# Mutations in an antibody Fv modelled against an S4 domain protein

The starting design is an antibody Fv of 227 residues, posed with both chains against an RNA-binding S4 domain-containing protein from Eubacteriales. All structures and outcomes here are computed predictions, untested by experiment.

Target sequence: MSEAVFIGTDFIRLDAFLKLCGAATTGGEAKLAVGGGLVLVNGEVCTARGRKLRENDEITYENAVYTVRKWIK

Starting design: VH: EVQLVESGGGLVQPGGSLRLSCAASGFILGIITIHWVRQAPGKGLEWVASIRASKGSTYYADSVKGRFTISADTSKNTAYLQMNSLRAEDTAVYYCARLVAAALDYWGQGTLVTVSS VL: DIQMTQSPSSLSASVGDRVTITCRASQRVYDYYRLAWYQQKPGKAPKLLIYSASRLQSGVPSRFSGSRSGTDFTLTISSLQPEDFATYYCQQMNKDGSATFGQGTKVEIK

Folding the sequences together gives this model.
Amino acid sequence: MSEAVFIGTDFIRLDAFLKLCGAATTGGEAKLAVGGGLVLVNGEVCTARGRKLRENDEITYENAVYTVRKWIK
Amino acid sequence: EVQLVESGGGLVQPGGSLRLSCAASGFILGIITIHWVRQAPGKGLEWVASIRASKGSTYYADSVKGRFTISADTSKNTAYLQMNSLRAEDTAVYYCARLVAAALDYWGQGTLVTVSS
Amino acid sequence: DIQMTQSPSSLSASVGDRVTITCRASQRVYDYYRLAWYQQKPGKAPKLLIYSASRLQSGVPSRFSGSRSGTDFTLTISSLQPEDFATYYCQQMNKDGSATFGQGTKVEIK
């Protein structure tokens, strides 16, 4: 079961997303994890810290899967 | 290149102690969960313990709780398994492996621990 | 606690055969994202083949695939090769950071 993470904008950067959901404890950890190839976006390794994540994107890091959701109107 | 190298295995008497090391290269160990998994001769895989140093989280299989302690030294990029009060049933090859995408994507080659009189 | 039961415990097949190994969870597994398959050859460490039940690890031949139906997880080798003789393990990574392995399936090539 993926964890829903709600954003208030059209997109969020991958590194900011990892901090927002608590998957990374600091911005430095998020940058190292992404740069080190430890994070999947939609099942593929993503090393771009500024990757724009949008509704329904899936992020895998450690033993967790997160799904980007937008606030329901 | 990602590598994990276990060391510290050997022959030990029941009730004895050993400390295993898992030296990592090609990634920063402190931000990745490291697992120890063991395999008794001719048997399947059994999970032992895990540590995520960045969150200070450790977990243990019931079979080793109170006897084994997992730790990490991030300055040496190395995880450790301190094994105390060893029993014959702890005889196994001990692997360390890293967690990525909810799976163990790289494993060390293992170090043999034999607990025998 | 979820137990993983593999079947069969062993099998023999010819080069070119389609091989299927099943791993059954003792309870419905809502977090199929945490299911993996490993290959282990004698004297070697396990090697990750499939993660998230169906996703192929980098560098693994496309003849390997994984699928899920309810509590049944399946590893398939579409055309068995001589280098595929090995023991295969399924594994679930639990939310608490612990892991549970199936007992293994030995595949022998004839």

Numbering is sequential along each chain, and binder residues are labelled heavy or light. The two chains meet over the target loop carrying Glu62 and Asn63. Heavy CDR-H1 lies against target Leu38 and a helix bearing Glu29, Leu32 and Ala33, while CDR-H2 reaches the loop from target Gly22 to Thr25. Light CDR-L1 contacts the target's N-terminus.

## Trial 1. Heavy Ile32 to Leu

Heavy Ile32, in CDR-H1, packs against target Leu38. The Leu variant's affinity is estimated to be close to that of the starting design, which remains the current lead. Leucine makes the same contact, suggesting that this hydrophobic site tolerates either branching pattern.

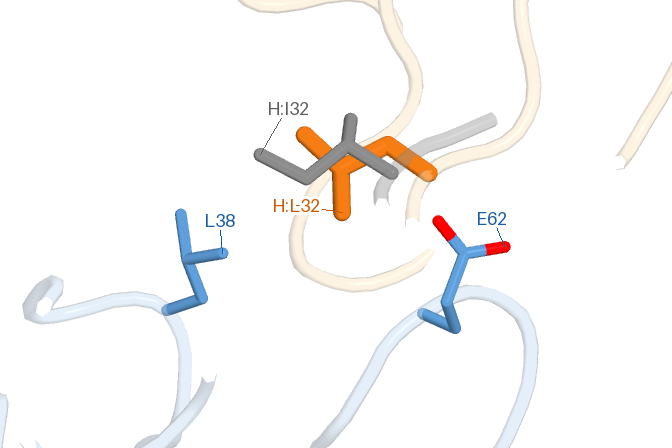
Heavy Ile32 to Leu beside target Leu38 and Glu62, with the old side chain gray, the new one orange and target residues blue. Dashes in these pictures mark polar contacts in a single prediction; the text counts only contacts that most of the models share.

## Trial 2. Heavy Ile32 to Val, light Tyr30 to Asp and light Ser52 to Gly

Heavy Ile32 rests on target Leu38, light Tyr30 (CDR-L1) grazes target Met1, and light Ser52 (CDR-L2) has no consistent target contact. Together, the mutations are predicted to strengthen binding greatly, and all three enter the current lead. Each new residue contacts the target much as its predecessor does, so the contacts do not explain the gain, and no single mutation can be credited.

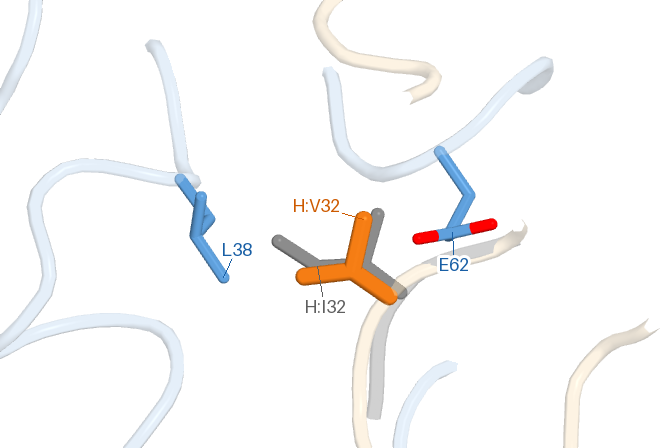
Heavy Ile32 to Val with target Leu38 and Glu62.

## Trial 3. Heavy Arg52 to Asp

Heavy Arg52, in CDR-H2, forms a salt bridge with target Glu29, hydrogen-bonds to the backbone of target Ala23 and packs against target Glu62. In the model, Asp seems to hurt binding severely, and the current lead stands. The variant cannot be placed reliably on the target. A short, negative side chain near these glutamates probably exchanges attraction for repulsion.

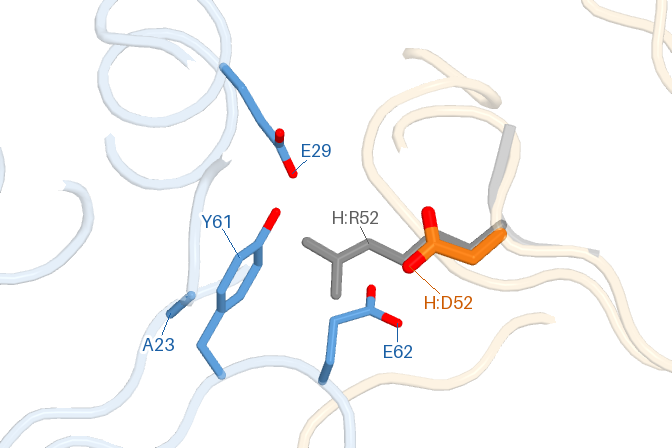
Heavy Arg52 to Asp, overlaid on the earlier design's pose, with target Ala23, Glu29, Tyr61 and Glu62.

## Trial 4. Heavy Ala102 to Phe

Heavy Ala102, in CDR-H3, shares a backbone hydrogen bond with target Glu62 and lies against target Asn63. The variant's estimated affinity is lower than that of the current lead, so Ala stays. Phe keeps the backbone bond and spreads over target Thr60, Asn63, Ala64 and Val65. Heavy Arg52 and light Arg34 gain hydrogen bonds, but heavy Ser54 loses its bond to target Glu29. The ring may displace a well-fitted arrangement, offsetting its extra contact.

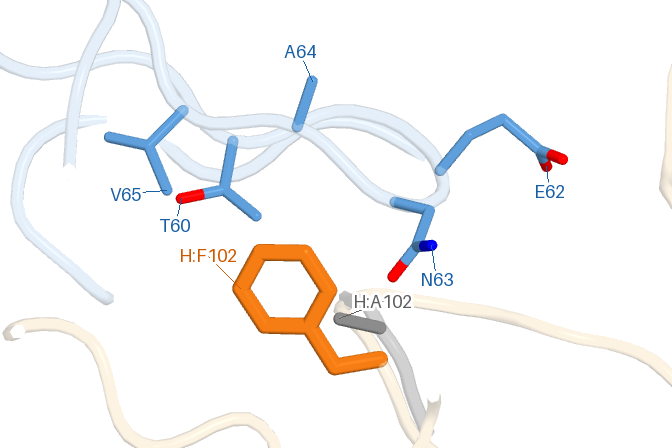
Heavy Ala102 to Phe with target Thr60 and Glu62 through Val65.

## Trial 5. Light Gly97 to Asn

Light Gly97, in CDR-L3, only brushes target Asn63. The mutation strengthens predicted binding and joins the current lead. The new Asn packs against target Asn63 and hydrogen-bonds to it, while heavy Ala101 recovers a backbone bond with target Glu62 seen in the starting design. An amide can both donate and accept hydrogen bonds, which likely suits this polar loop.

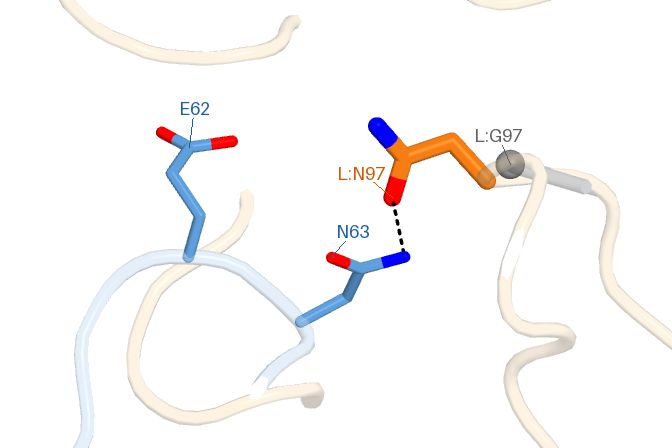
Light Gly97 to Asn with target Glu62 and Asn63.

## Trial 6. Heavy Arg52 to His

Heavy Arg52 links target Ala23, Glu29 and Glu62 in the current lead. His appears to hurt modelled binding and is not retained. It only skims target Glu62, heavy Ile31 loses contact with target Glu29 and Ala33, and heavy Lys55 loses its bond to the target Gly22 backbone. Histidine is shorter and mostly neutral, so this result and the Asp variant both suggest a need for reach and positive charge.

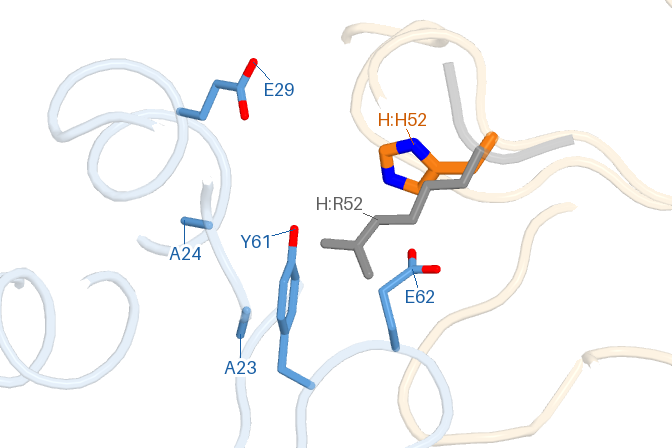
Heavy Arg52 to His with target Ala23, Ala24, Glu29, Tyr61 and Glu62.

## Trial 7. Light Met93 to Ile

Light Met93, in CDR-L3, makes only marginal contact with target Asn63 in the current lead. Affinity is estimated to fall with Ile, and Met is kept. The contact remains marginal and offers no explanation. A β-branched residue may fit less well within the antibody than flexible methionine.

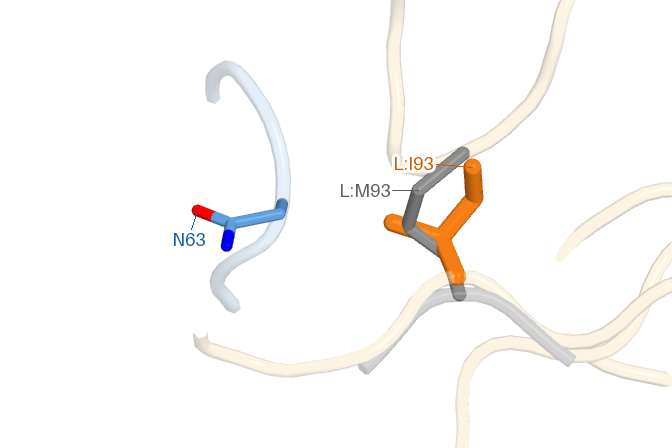
Light Met93 to Ile with target Asn63.

## Trial 8. Heavy Leu99 to Phe

Heavy Leu99, in CDR-H3, packs against target Glu62 and Asn63. Phe is predicted to weaken binding sharply, leaving the current lead unchanged. The ring touches the same residues, and heavy Val100 gains packing on target Leu38. However, heavy Ala101 loses its backbone bond with target Glu62, heavy Ala102 leaves target Asn63, and heavy Ile31 leaves target Ala33. The added bulk probably disturbs how CDR-H3 seats on the target loop.

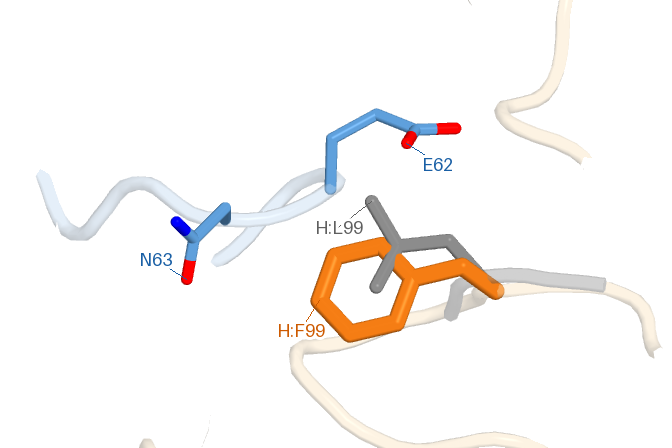
Heavy Leu99 to Phe with target Glu62 and Asn63.

## Trial 9. Heavy Ser54 to Trp, light Asp30 to Thr and light Asp31 to Ile

Heavy Ser54 (CDR-H2) hydrogen-bonds to target Glu29, and both light aspartates (CDR-L1) now bond to the target Met1 backbone. The combination seems to hurt computed binding badly and is set aside. Trp keeps a bond to target Glu29 and reaches target Glu62, but light Thr30 only grazes target Met1 and light Ile31 has no stable contact. Despite new bonds elsewhere, heavy Arg52 loses target Ala23, and heavy Ile31 loses packing on the helix. Crowding in CDR-H2 and lost N-terminal bonds could both contribute.

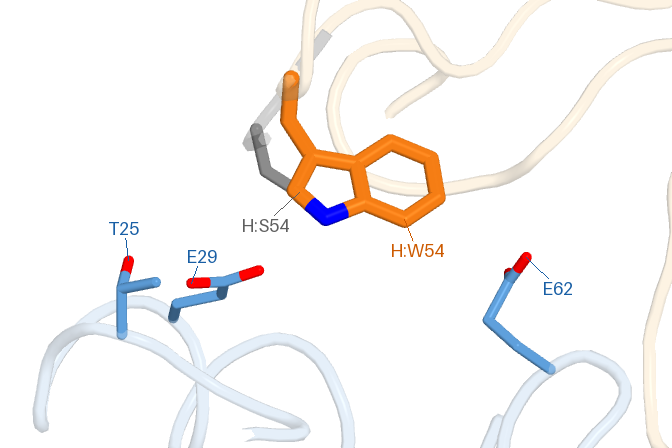
Heavy Ser54 to Trp with target Thr25, Glu29 and Glu62.

## Trial 10. Heavy Val32 to Ile, heavy Thr33 to Ser and light Asn97 to Pro

Heavy Val32 packs on target Leu38, heavy Thr33 bonds to target Glu62 through backbone and side chain, and light Asn97 bonds to target Asn63. Estimated affinity is far below that of the current lead, which is retained. Ile and Ser preserve their predecessors' contacts. Pro touches target Asn63 without a hydrogen bond, and heavy Ala101 loses its backbone bond with target Glu62. This undoes the bonds gained in trial 5, making proline a plausible contributor, though its effect is not isolated.

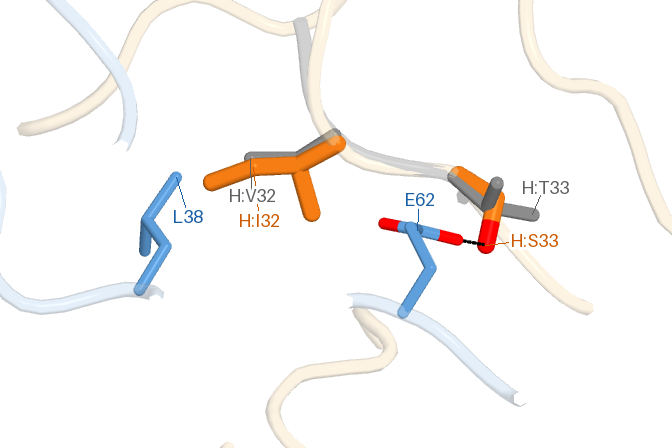
Heavy Val32 to Ile and Thr33 to Ser with target Leu38 and Glu62.

## Trial 11. Heavy Ile28 to Leu, heavy Leu99 to Thr and light Tyr33 to Ser

Heavy Ile28 (CDR-H1) contacts target Leu32, heavy Leu99 contacts target Glu62 and Asn63, and light Tyr33 (CDR-L1) covers target Met1, Ala64 and Val65. These mutations greatly weaken predicted binding, and none is carried forward. Heavy Leu28 holds its contact, but heavy Thr99 scarcely reaches its partners and light Ser33 merely brushes target Val65. Hydrogen bonds from heavy Arg52, heavy Lys55 and light Asn94 also disappear. The smaller side chains may leave the interface underpacked, but their effects cannot be separated.

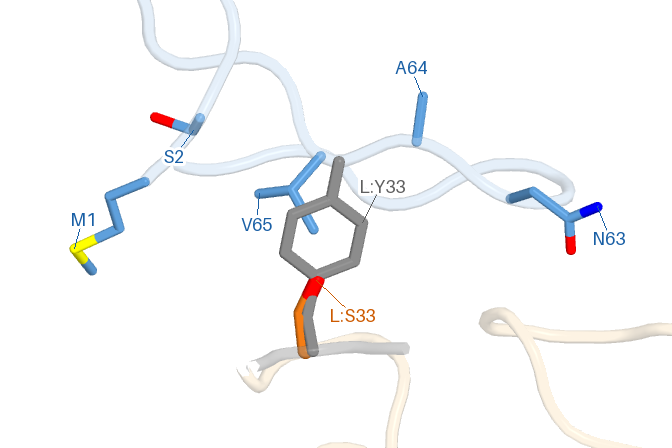
Light Tyr33 to Ser with target Met1, Ser2, Asn63, Ala64 and Val65.

## Trial 12. Heavy Arg98 to Lys

Heavy Arg98, at the base of CDR-H3, lightly touches target Leu38. Lys seems to hurt binding in the model, so the current lead keeps Arg. The direct contact is similar, but heavy Ile31 loses packing on target Ala33 and heavy Leu99 on target Asn63. Since charge is conserved, the guanidinium group may help support the antibody's loops.

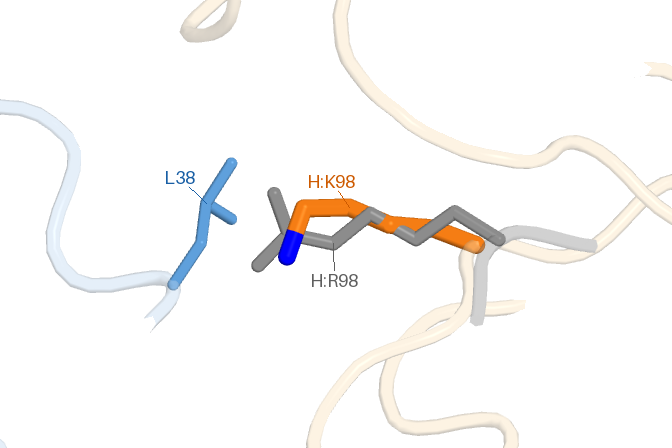
Heavy Arg98 to Lys with target Leu38.

## Trial 13. Light Asp30 to Thr

Light Asp30 shares a backbone hydrogen bond with target Met1. The variant's affinity is estimated to be about that of the current lead, which stays in place. Thr keeps this bond, which requires no particular side chain, although light Asn97 loses packing on target Asn63. The large decline in trial 9 therefore probably involves the other mutations, alone or in combination with this one.

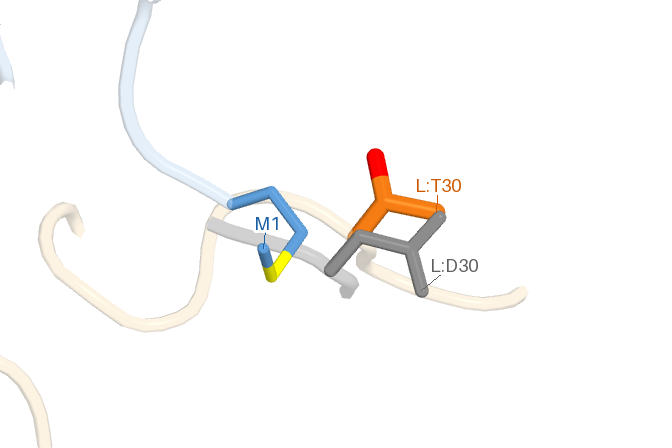
Light Asp30 to Thr with target Met1.

## Trial 14. Heavy Val32 to Gly, heavy Val100 to Gly and light Asn94 to Leu

Heavy Val32 packs on target Leu38, heavy Val100 (CDR-H3) grazes target Leu38 and Glu62, and light Asn94 (CDR-L3) bonds through its backbone to target Asn63. The set is predicted to weaken binding markedly and is not adopted. All three new residues make only faint contact, and the pose shifts. CDR-H3 finds backbone bonds at target Gly36 and Gly37, while heavy Thr33 releases target Glu62 and heavy Ile31 leaves target Leu38. The glycines may remove packing and loosen the loops, although light Leu94 could also contribute.

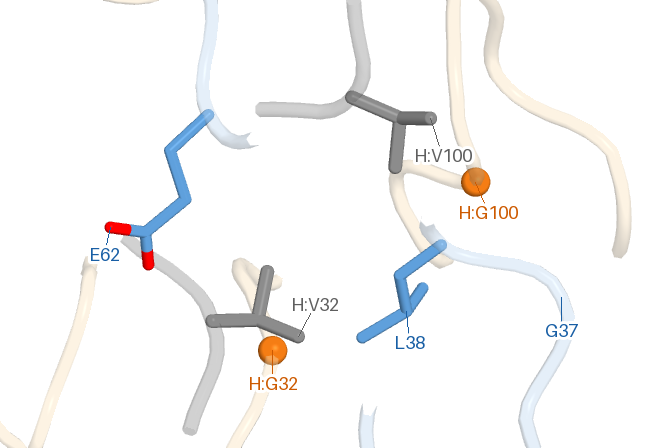
Heavy Val32 to Gly and Val100 to Gly with target Gly37, Leu38 and Glu62.

## Trial 15. Heavy Val100 to Phe

Heavy Val100 sits at the edge of contact with target Leu38 and Glu62. Phe appears to help modelled binding, and the variant becomes the current lead. The ring packs against target Leu38 and Leu40, while heavy Ala101 and light Tyr51 give up their contacts with the latter. An aromatic side chain probably covers this hydrophobic patch better than valine can.

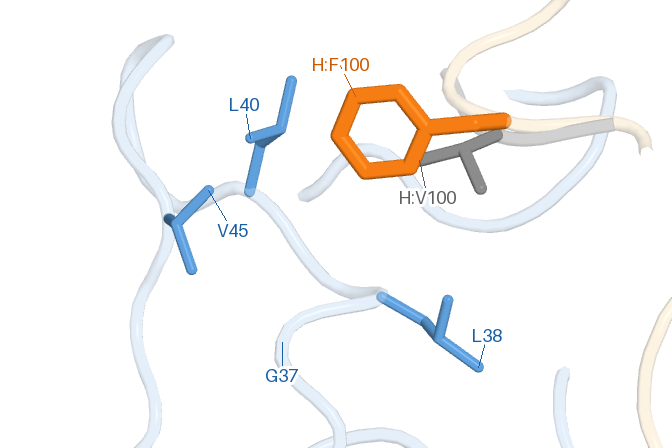
Heavy Val100 to Phe with target Gly37, Leu38, Leu40 and Val45.

## The best design and what the predictions favor

The best design carries heavy Ile32 to Val and Val100 to Phe, with light Tyr30 to Asp, Ser52 to Gly and Gly97 to Asn. Its interface is modelled with confidence, and its predicted binding is far stronger than that of the starting design.

Final design: VH: EVQLVESGGGLVQPGGSLRLSCAASGFILGIVTIHWVRQAPGKGLEWVASIRASKGSTYYADSVKGRFTISADTSKNTAYLQMNSLRAEDTAVYYCARLFAAALDYWGQGTLVTVSS VL: DIQMTQSPSSLSASVGDRVTITCRASQRVDDYYRLAWYQQKPGKAPKLLIYGASRLQSGVPSRFSGSRSGTDFTLTISSLQPEDFATYYCQQMNKDNSATFGQGTKVEIK

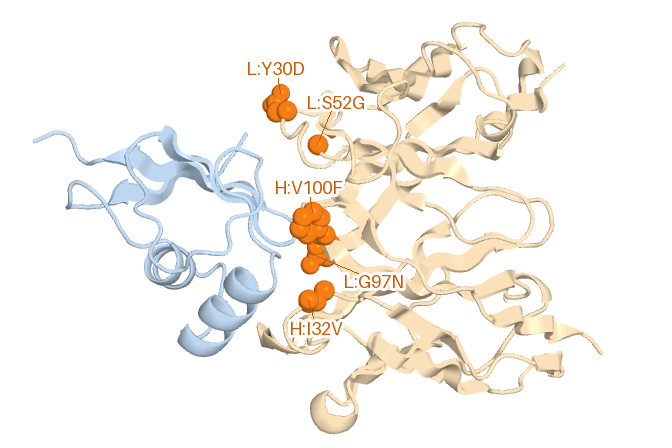
The final complex, with the target pale blue, the binder pale orange and side chains that differ from the start as orange spheres.

The predictions favor hydrogen bonds and close fit around target Glu62 and Asn63: Thr at heavy 33, Leu at heavy 99, Ala at heavy 102, Asn at light 97, and intact backbone bonds from CDR-H3 and CDR-L3. The acidic site at target Glu29 favors a long, positive Arg at heavy 52. The hydrophobic surface of target Leu32, Leu38 and Leu40 suits aliphatic residues at heavy 28, 31 and 32 and Phe at heavy 100. Light Tyr33 covers target Ala64 and Val65, while light 30 accepts Asp or Thr.

They disfavor Asp or His at heavy 52, Phe at heavy 99 or 102, and even conservative replacement of heavy Arg98 by Lys or light Met93 by Ile. Combinations that strip away packing or hydrogen bonds also fare poorly. Aromatic bulk is favored over the target's leucines and disfavored against its polar Glu62–Asn63 loop.